Student: The target is thioredoxin peroxidase from Debaryomycetaceae: MTDGKFPTNIEPKYIPYSKDHASLTACANPIPLDLKSLFPNNTVVVTAVPGAFTPTCTEQHIPDYLKHLKDFKDKGVKKIIVLSANDPFVMAAWAKALGYTDEENYVIFATDPNASISKELGDGFVADLTSAGMGLRLQRYASIVVNGEITYLETEDSLGFSEISSAETILKRIHN

The starting minibinder is: GEEQKEAIRKEIKAKKEAAQRASRKAFRKSLDELEEKLGEDATNEQPAKVFREAMKPYRKAVRALKKEEREALAAV

Co-folded model of the target and the binder:
């Protein structure tokens, strides 16, 4: 359980976008996201989804964030982390399918391995979809992490997308 | 047996979830009150403090529930 700090001992895994691997079928190796190096002195936004390529995540939730990237940068957000229980290869392909091809990797599409980060936040941040054949997933949630400290953390009470995890809400909750 | 242990784990999980919902509700209320009061004067330090304070009862509950679970499982 968090003591007000976002967990850093479990590293998300991701595949950085590169023009060398632009094809949807191109493969690169996952690398860890070092949260202990990222969080100090930075504002980081985290938003989690129940699954890559699923309708709500793909059509509403993540596009909402991608259309506000300038606004996030203007607010001083260093990175946006999109978390899912899907493996890093699926996450990288999903980023490309959404049209996100930024070699700066401002938005990082990352795997929460075994939902371990989300379990540490609390059971309400994990969505166990095993009976539906989808395995252990993350609930839809969003967080603001400032210098490693959580200033906002809320999860949807269903698998739907609402204002609670929307980009507009996150932007309003970032202060100076 | 295993059936009894699983029932214990489910009960403890439900109690943890209830404690978390209570802390989330308290966080949301306190955050809204803070932002209504301060508006543009709010800084990130204030919601960080609100979050830490709202989570203290949850952390205390989780520690107690972990102990309860260990003792209950050991008695099976």
């Amino acid at each position: 359980m968090t003591d007000g700090k976002f967990p850093t001992n479990i590293e998300p895994k991701y595949i950085p976008y590169s023009k060398d691997h632009a094809s949807l079928t191109a493969c690169a190796n996952p690398i860890p996201l070092d949260l202990k190096s990222l969080f100090p002195n930075n504002t980081v936004v985290v938003t989690a989804v129940p699954g890559a390529f699923t309708p709500t995540c793909t059509e509403q939730h993540i596009p909402d964030y991608l259309k506000h990237l300038k606004d996030f940068k203007d607010k001083g957000v260093k990175k946006i982390i999109v978390l899912s229980a899907n493996d890093p290869f699926v996450m990288a392909a999903w980023a490309k399918a959404l049209g996100y091809t930024d070699e700066e990797n401002y938005v990082i599409f990352a795997t929460d391995p075994n939902a371990s980060i989300s379990k540490e936040l609390g059971d309400g941040f994990v969505a166990d979809l095993t009976s539906a054949g989808m395995g252990l997933r993350l609930q839809r949630y969003a967080s603001i992490v400032v210098n490693g400290e959580i200033t906002y953390l809320e999860t949807e009470d269903s698998l739907g997308f609402s204002e609670i995890s929307s980009a507009e809400t996150i932007l309003k909750r970032i202060h100076n | 047996g295993e059936e009894q242990k699983e029932a214990i784990r489910k009960e403890i999980k439900a109690k943890k979830e209830a404690a978390q919902r209570a802390s989330r509700k308290a966080f949301r209320k306190s955050l809204d009150e803070l932002e209504e009061k301060l508006g543009e004067d709010a800084t990130n330090e204030q919601p960080a403090k609100v979050f830490r304070e709202a989570m203290k009862p949850y952390r205390k509950a989780v520690r107690a529930l972990k102990k309860e679970e260990r003792e209950a499982l050991a008695a099976v």

Tutor: Every structure and effect here is a computed prediction, with no experimental confirmation.

Student: What happens to binding if the binder takes on Ala48Met/Phe51Trp?

Tutor: Predicted binding decreases sharply, so the starting design remains the current lead. Binder Phe51 rests against target Thr2, Gly4, Ile150 and Leu153, while binder Ala48 grazes target residues 149 to 151. The mutant cannot be placed reliably, perhaps because two enlarged side chains crowd this patch.

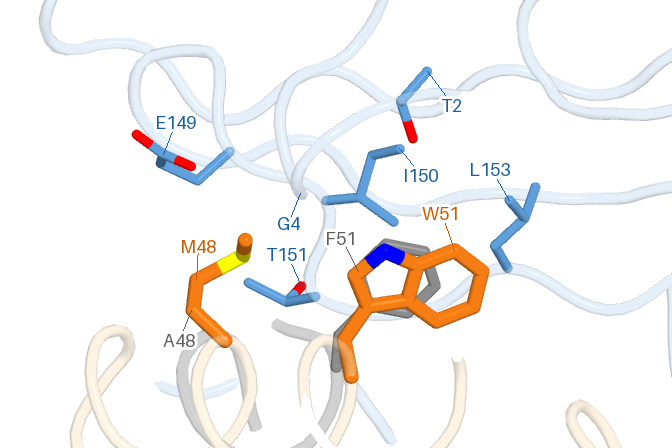
Ala48Met/Phe51Trp near target Gly4, Ile150 and Leu153, with old side chains gray, new ones orange and target residues blue. In every panel, a dashed line is a polar contact in that particular model; the text counts only contacts that most of the models share.

Student: What is the net effect of Lys16Ala?

Tutor: No net effect is predicted, and the lysine stays. It only brushes target Asp123, so little seems lost when alanine makes no lasting contact.

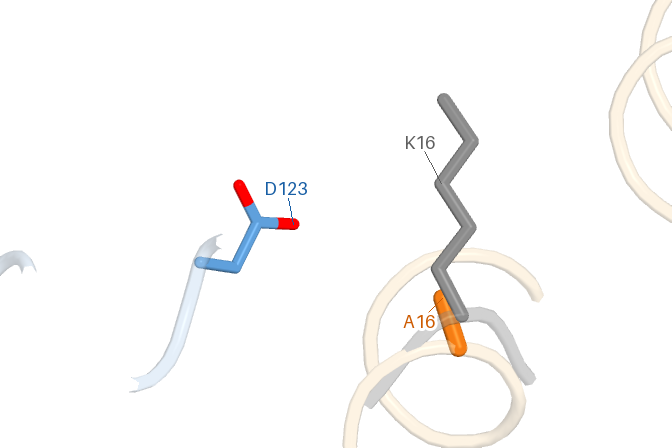
Lys16Ala beside target Asp123.

Student: Is Gln20Ala/Arg28Gln/Phe51Arg a help, a hindrance or neither?

Tutor: A major hindrance in the prediction. In the lead, binder Gln20 hydrogen-bonds to target Leu121's backbone, and binder Arg28 forms a salt bridge with target Glu154. Both side chains are replaced, and a charge takes the place of the Phe51 ring. No dependable complex emerges, and the blame cannot be divided.

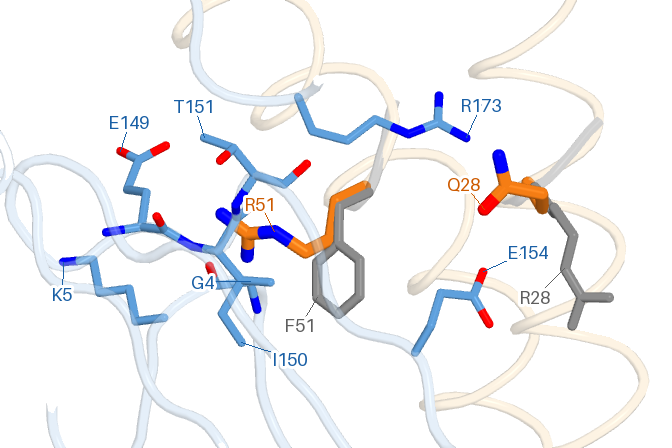
Phe51Arg and Arg28Gln overlaid on the lead's pose, near target Gly4, Ile150 and Glu154.

Student: Rate Glu17Tyr/Phe27Leu/Phe51Ser as positive, negative or null for affinity.

Tutor: Strongly negative, as modelled, with no trustworthy placement. Tyrosine removes a like charge near target Asp123, but the binder gives up the rings of both Phe51 and Phe27, the latter lying against target Tyr152 and Glu154. The lost packing may outweigh any relief.

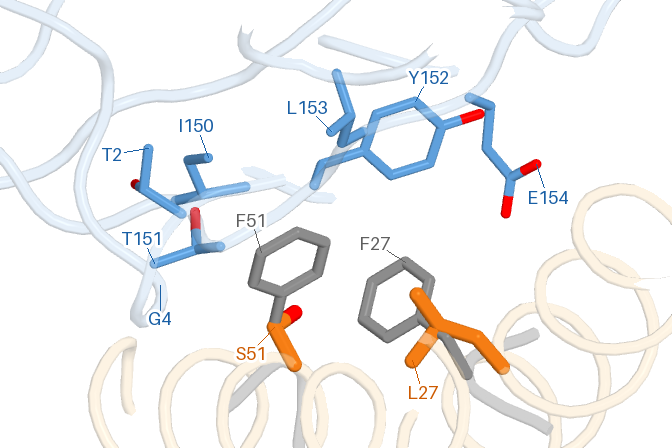
Phe51Ser and Phe27Leu near target Ile150, Tyr152 and Leu153.

Student: Is Arg24Asn/Arg28His a stronger binder than the current lead?

Tutor: No, it is predicted to be weaker. Binder Arg24 pairs with target Glu154 and Asp157 and hydrogen-bonds to target Thr155's backbone, whereas asparagine hardly reaches the surface. Binder His28 holds target Glu154 through packing and a hydrogen bond instead of a salt bridge. This acidic patch seems to prefer long, positive side chains.

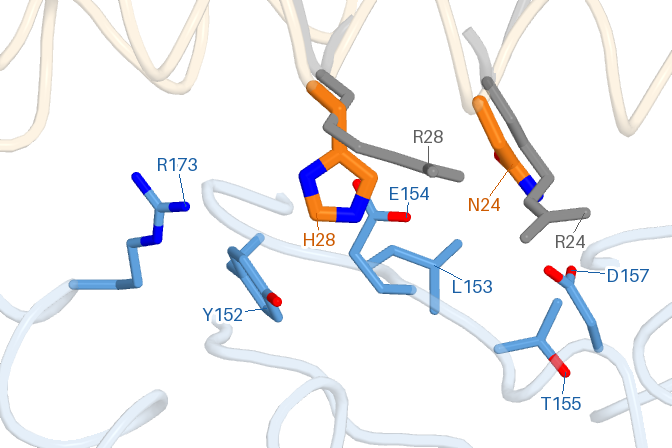
Arg24Asn/Arg28His opposite target Glu154, Thr155 and Asp157.

Student: How does Arg52Glu/Met55Phe affect the thermodynamic favourability of binding?

Tutor: It is expected to go down. Reversing binder Arg52's charge removes its salt bridge with target Glu149, a plausible cause. However, binder Phe55, which meets target Met1 as the methionine does, could contribute too.

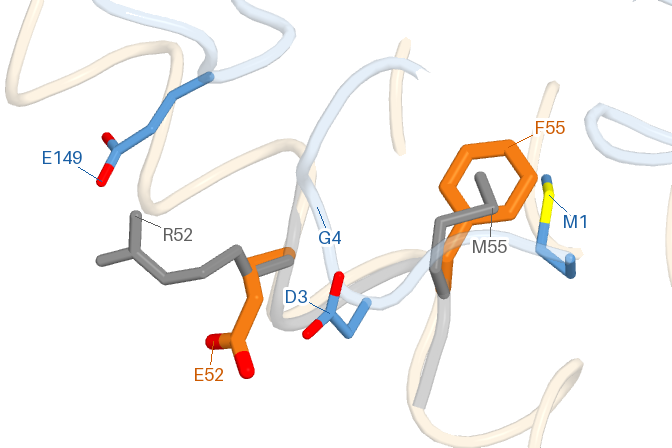
Arg52Glu/Met55Phe with target Met1, Asp3 and Glu149.

Student: What happens to binding with Glu35Phe?

Tutor: Computed binding falls steeply. The ring still lies against target Arg173 and His175, but cannot supply glutamate's salt bridge to the first or hydrogen bond to the second. Binder Arg24 also loses its bridge to target Glu154. Packing alone appears a poor substitute for these polar contacts.

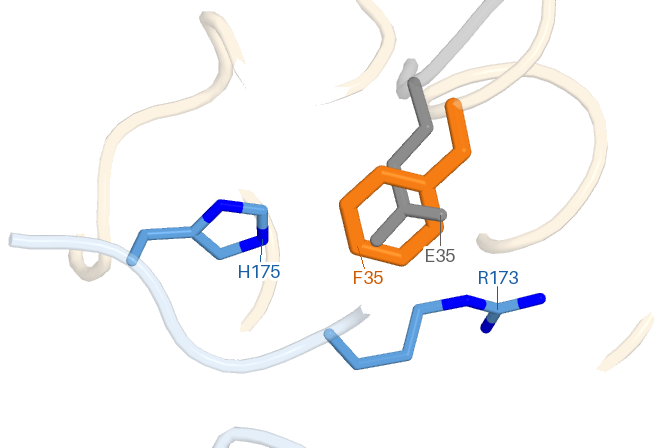
Glu35Phe against target Arg173 and His175.

Student: What is the net effect of Glu17Ile/Asp32Gly?

Tutor: A predicted net gain, making this the current lead. Binder Ile17 sits against target Asp123, where glutamate puts two negative charges close together. Binder Gly32 forfeits a salt bridge with target Arg173. Relief of repulsion may outweigh that loss, though neither mutation is seen alone.

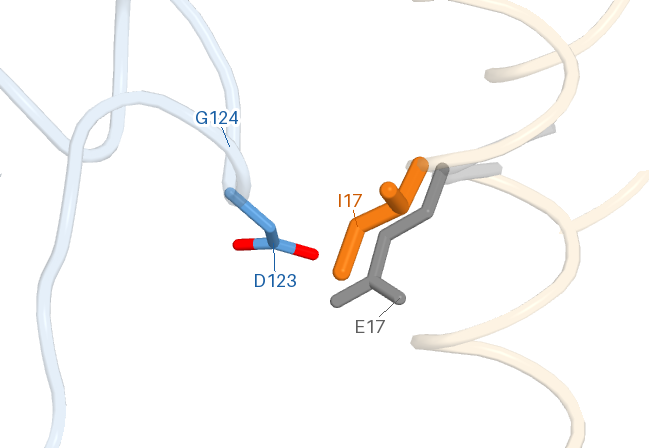
Glu17Ile beside target Asp123 and Gly124.

Student: What is your verdict on Glu35Tyr/Pro47Leu/Ala48Gln?

Tutor: A hindrance, by prediction. Binder Tyr35 hydrogen-bonds to target His175, which binder Leu47 also reaches, and binder Gln48 bonds to target Val146's backbone. Yet target Arg173 loses its salt bridge with binder Glu35 and its contact with binder Leu31. The additions apparently fail to compensate.

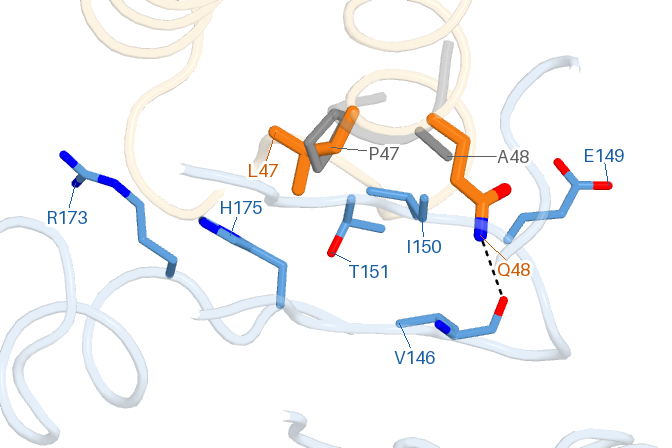
Pro47Leu and Ala48Gln near target Val146, Thr151 and His175.

Student: How would you rate Gln20Lys/Phe51Tyr/Arg59Lys for affinity?

Tutor: The prediction is strongly negative. In the lead, binder Gln20 engages target Leu121 and Phe125, binder Phe51 meets target Gly4, Ile150 and Leu153, and binder Arg59 lies along the target's first three residues. The mutant's position is too uncertain for contacts to explain the drop.

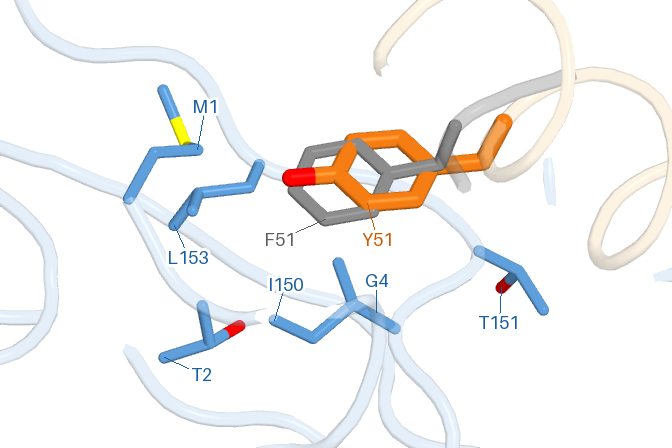
Phe51Tyr near target Gly4, Ile150 and Leu153.

Student: Does Ala48His/Val62His bind more strongly than the current lead?

Tutor: No, more weakly, as modelled. Binder His48 adds a hydrogen bond to target Ile150's backbone, and binder His62 newly touches target Met1. Meanwhile, binder Lys13 and Ile17 lose target Asp123 as other contacts form nearby. Extra bulk on the second helix may shift how the first sits.

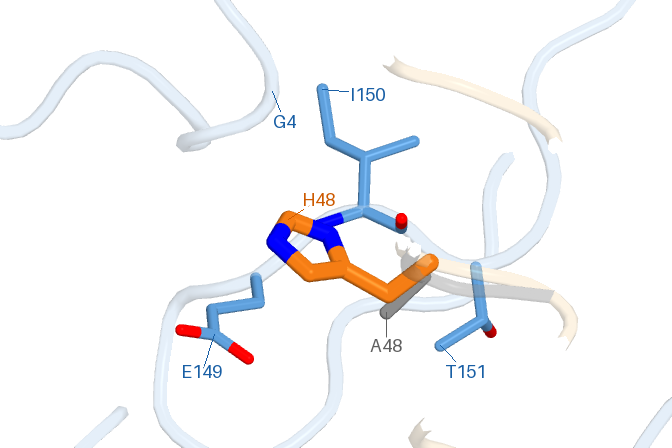
Ala48His with target Gly4, Glu149 and Ile150.

Student: Does Lys13Arg change how favourable binding is?

Tutor: It is essentially unaffected in the prediction, so the lysine stays. Both side chains are long and positive, and either leans on target Asp123.

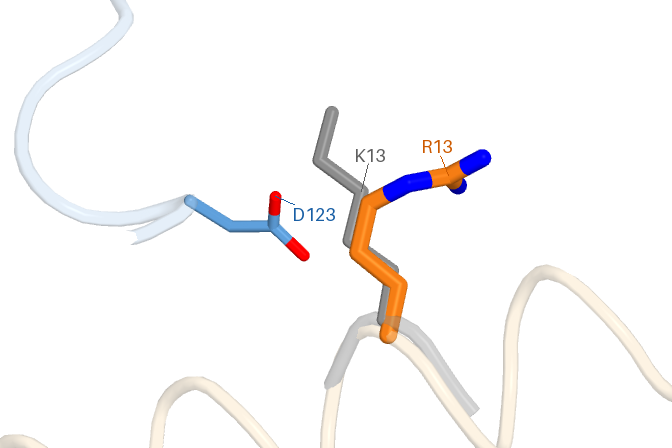
Lys13Arg beside target Asp123.

Student: What happens to binding with Ala48Val?

Tutor: Predicted binding decreases greatly. Valine presses on target Glu149, which alanine only skims. Farther away, binder Arg24 loses target Thr155 and Asp157, and binder Leu31 loses target Tyr152. I infer that there is little room here, so even a modest branched side chain disturbs the fit.

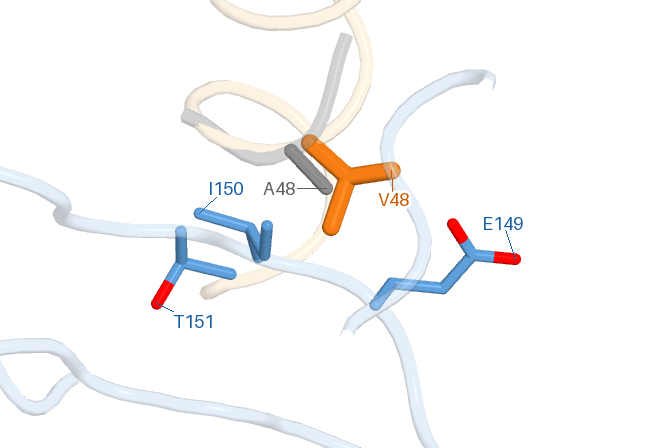
Ala48Val facing target Glu149, Ile150 and Thr151.

Student: What is the net effect of Ala22Glu/Gly32Asp/Phe51Tyr?

Tutor: A computed net gain, and this becomes the current lead. Binder Asp32 restores the salt bridge to target Arg173, binder Tyr51 keeps phenylalanine's partners, and binder Glu22 has no persistent target contact. Binder Lys16 also gains a bridge to target Asp123. No single mutation earns the credit, but tyrosine is evidently tolerated here, despite its presence in an earlier losing mutant.

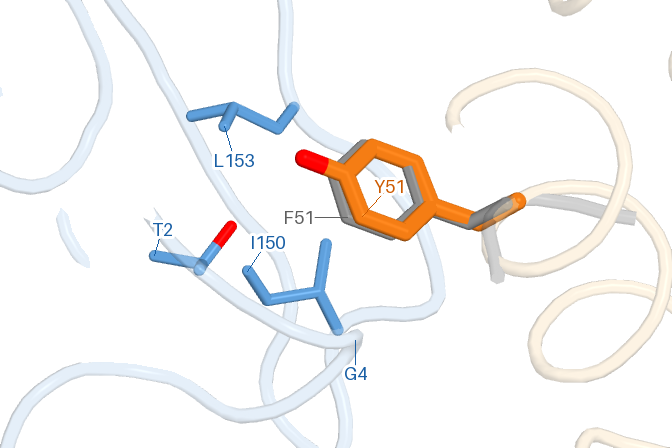
Phe51Tyr with target Thr2, Gly4, Ile150 and Leu153.

Student: Does Phe27Leu/Leu31Phe/Arg59Ile help, hinder or do neither?

Tutor: It is predicted to hinder badly. Binder Leu27 misses the ring's contact with target Tyr152, binder Phe31 keeps that tyrosine but leaves target Arg173, and binder Ile59 cannot retain the salt bridge to target Asp3. Any of these could matter.

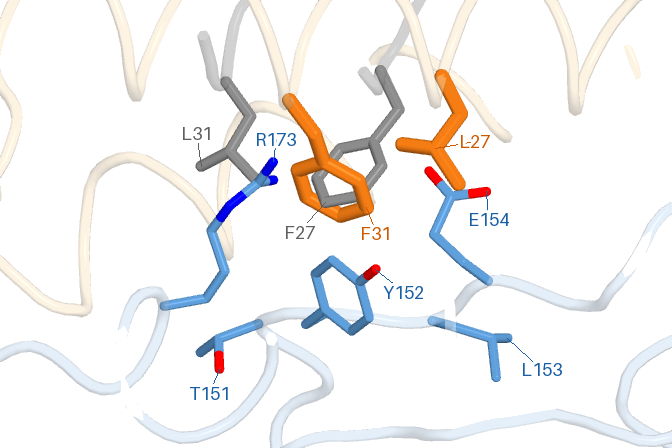
Leu31Phe and Phe27Leu around target Tyr152, Glu154 and Arg173.

Student: Is Pro47Ala positive, negative or null for affinity?

Tutor: Positive, as computed, so it becomes the current lead. Both residues touch target Thr151, so the contacts don't explain the gain. Alanine may suit the binder's second helix better.

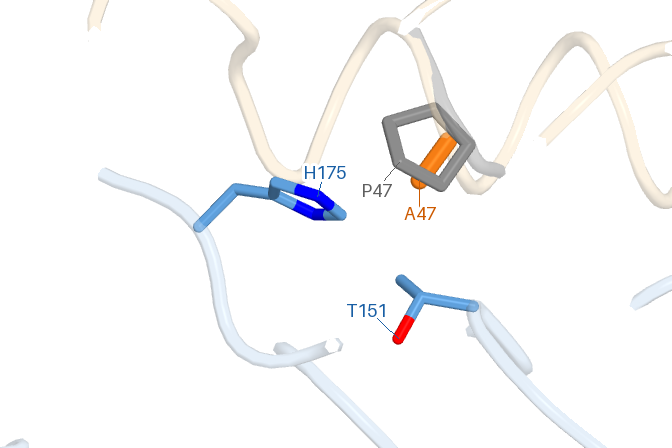
Pro47Ala near target Thr151 and His175.

Student: Is Glu35Trp/Thr43Tyr/Arg59Lys stronger than the current lead?

Tutor: No, it is expected to be much weaker. Binder Trp35 and Tyr43 both lie against target His175, but glutamate's hydrogen bond there and its bridge to target Arg173 disappear. Binder Lys59 touches target Met1 instead of Asp3. The loss fits the other replacements of binder Glu35, though its share is uncertain.

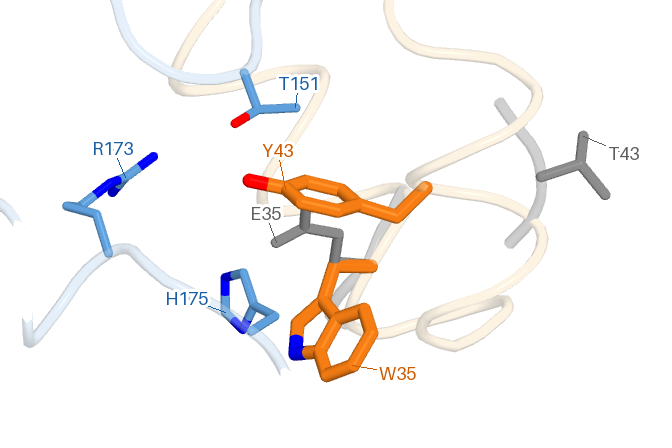
Glu35Trp and Thr43Tyr near target Arg173 and His175, with the old binder overlaid on the new pose.

Student: Which design is best overall?

Tutor: The one carrying Glu17Ile/Ala22Glu/Pro47Ala/Phe51Tyr, with Asp32 back in place. Its interface is modelled with confidence, and it is predicted to bind far better than the start: GEEQKEAIRKEIKAKKIAAQRESRKAFRKSLDELEEKLGEDATNEQAAKVYREAMKPYRKAVRALKKEEREALAAV

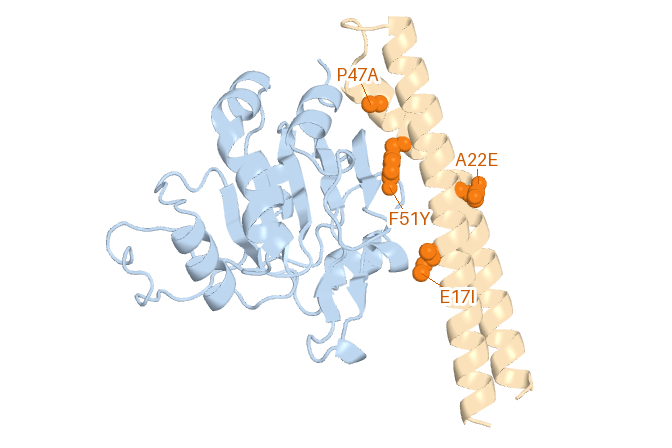
The whole final complex, with the target pale blue, the binder pale orange and side chains that differ from the start as orange spheres.

Student: What does this target want from a binder?

Tutor: The predictions favour matched charges: binder arginines at 24 and 28 for the target's Glu154 and Asp157 patch, another at 52 for target Glu149, and binder acids at 32 and 35 for target Arg173. Of these, only Glu35 has the support of a single mutant. Near target Asp123, they favour uncharged isoleucine at binder position 17, with lysine or arginine at 13.

For packing, they favour binder Phe27 and Leu31 against target Tyr152, phenylalanine or tyrosine at binder position 51 against target Ile150 and Leu153, and small alanines at binder positions 47 and 48. They argue against bulk at 48, aromatic rings at 35, and trading salt bridges for larger side chains that merely touch more of the target.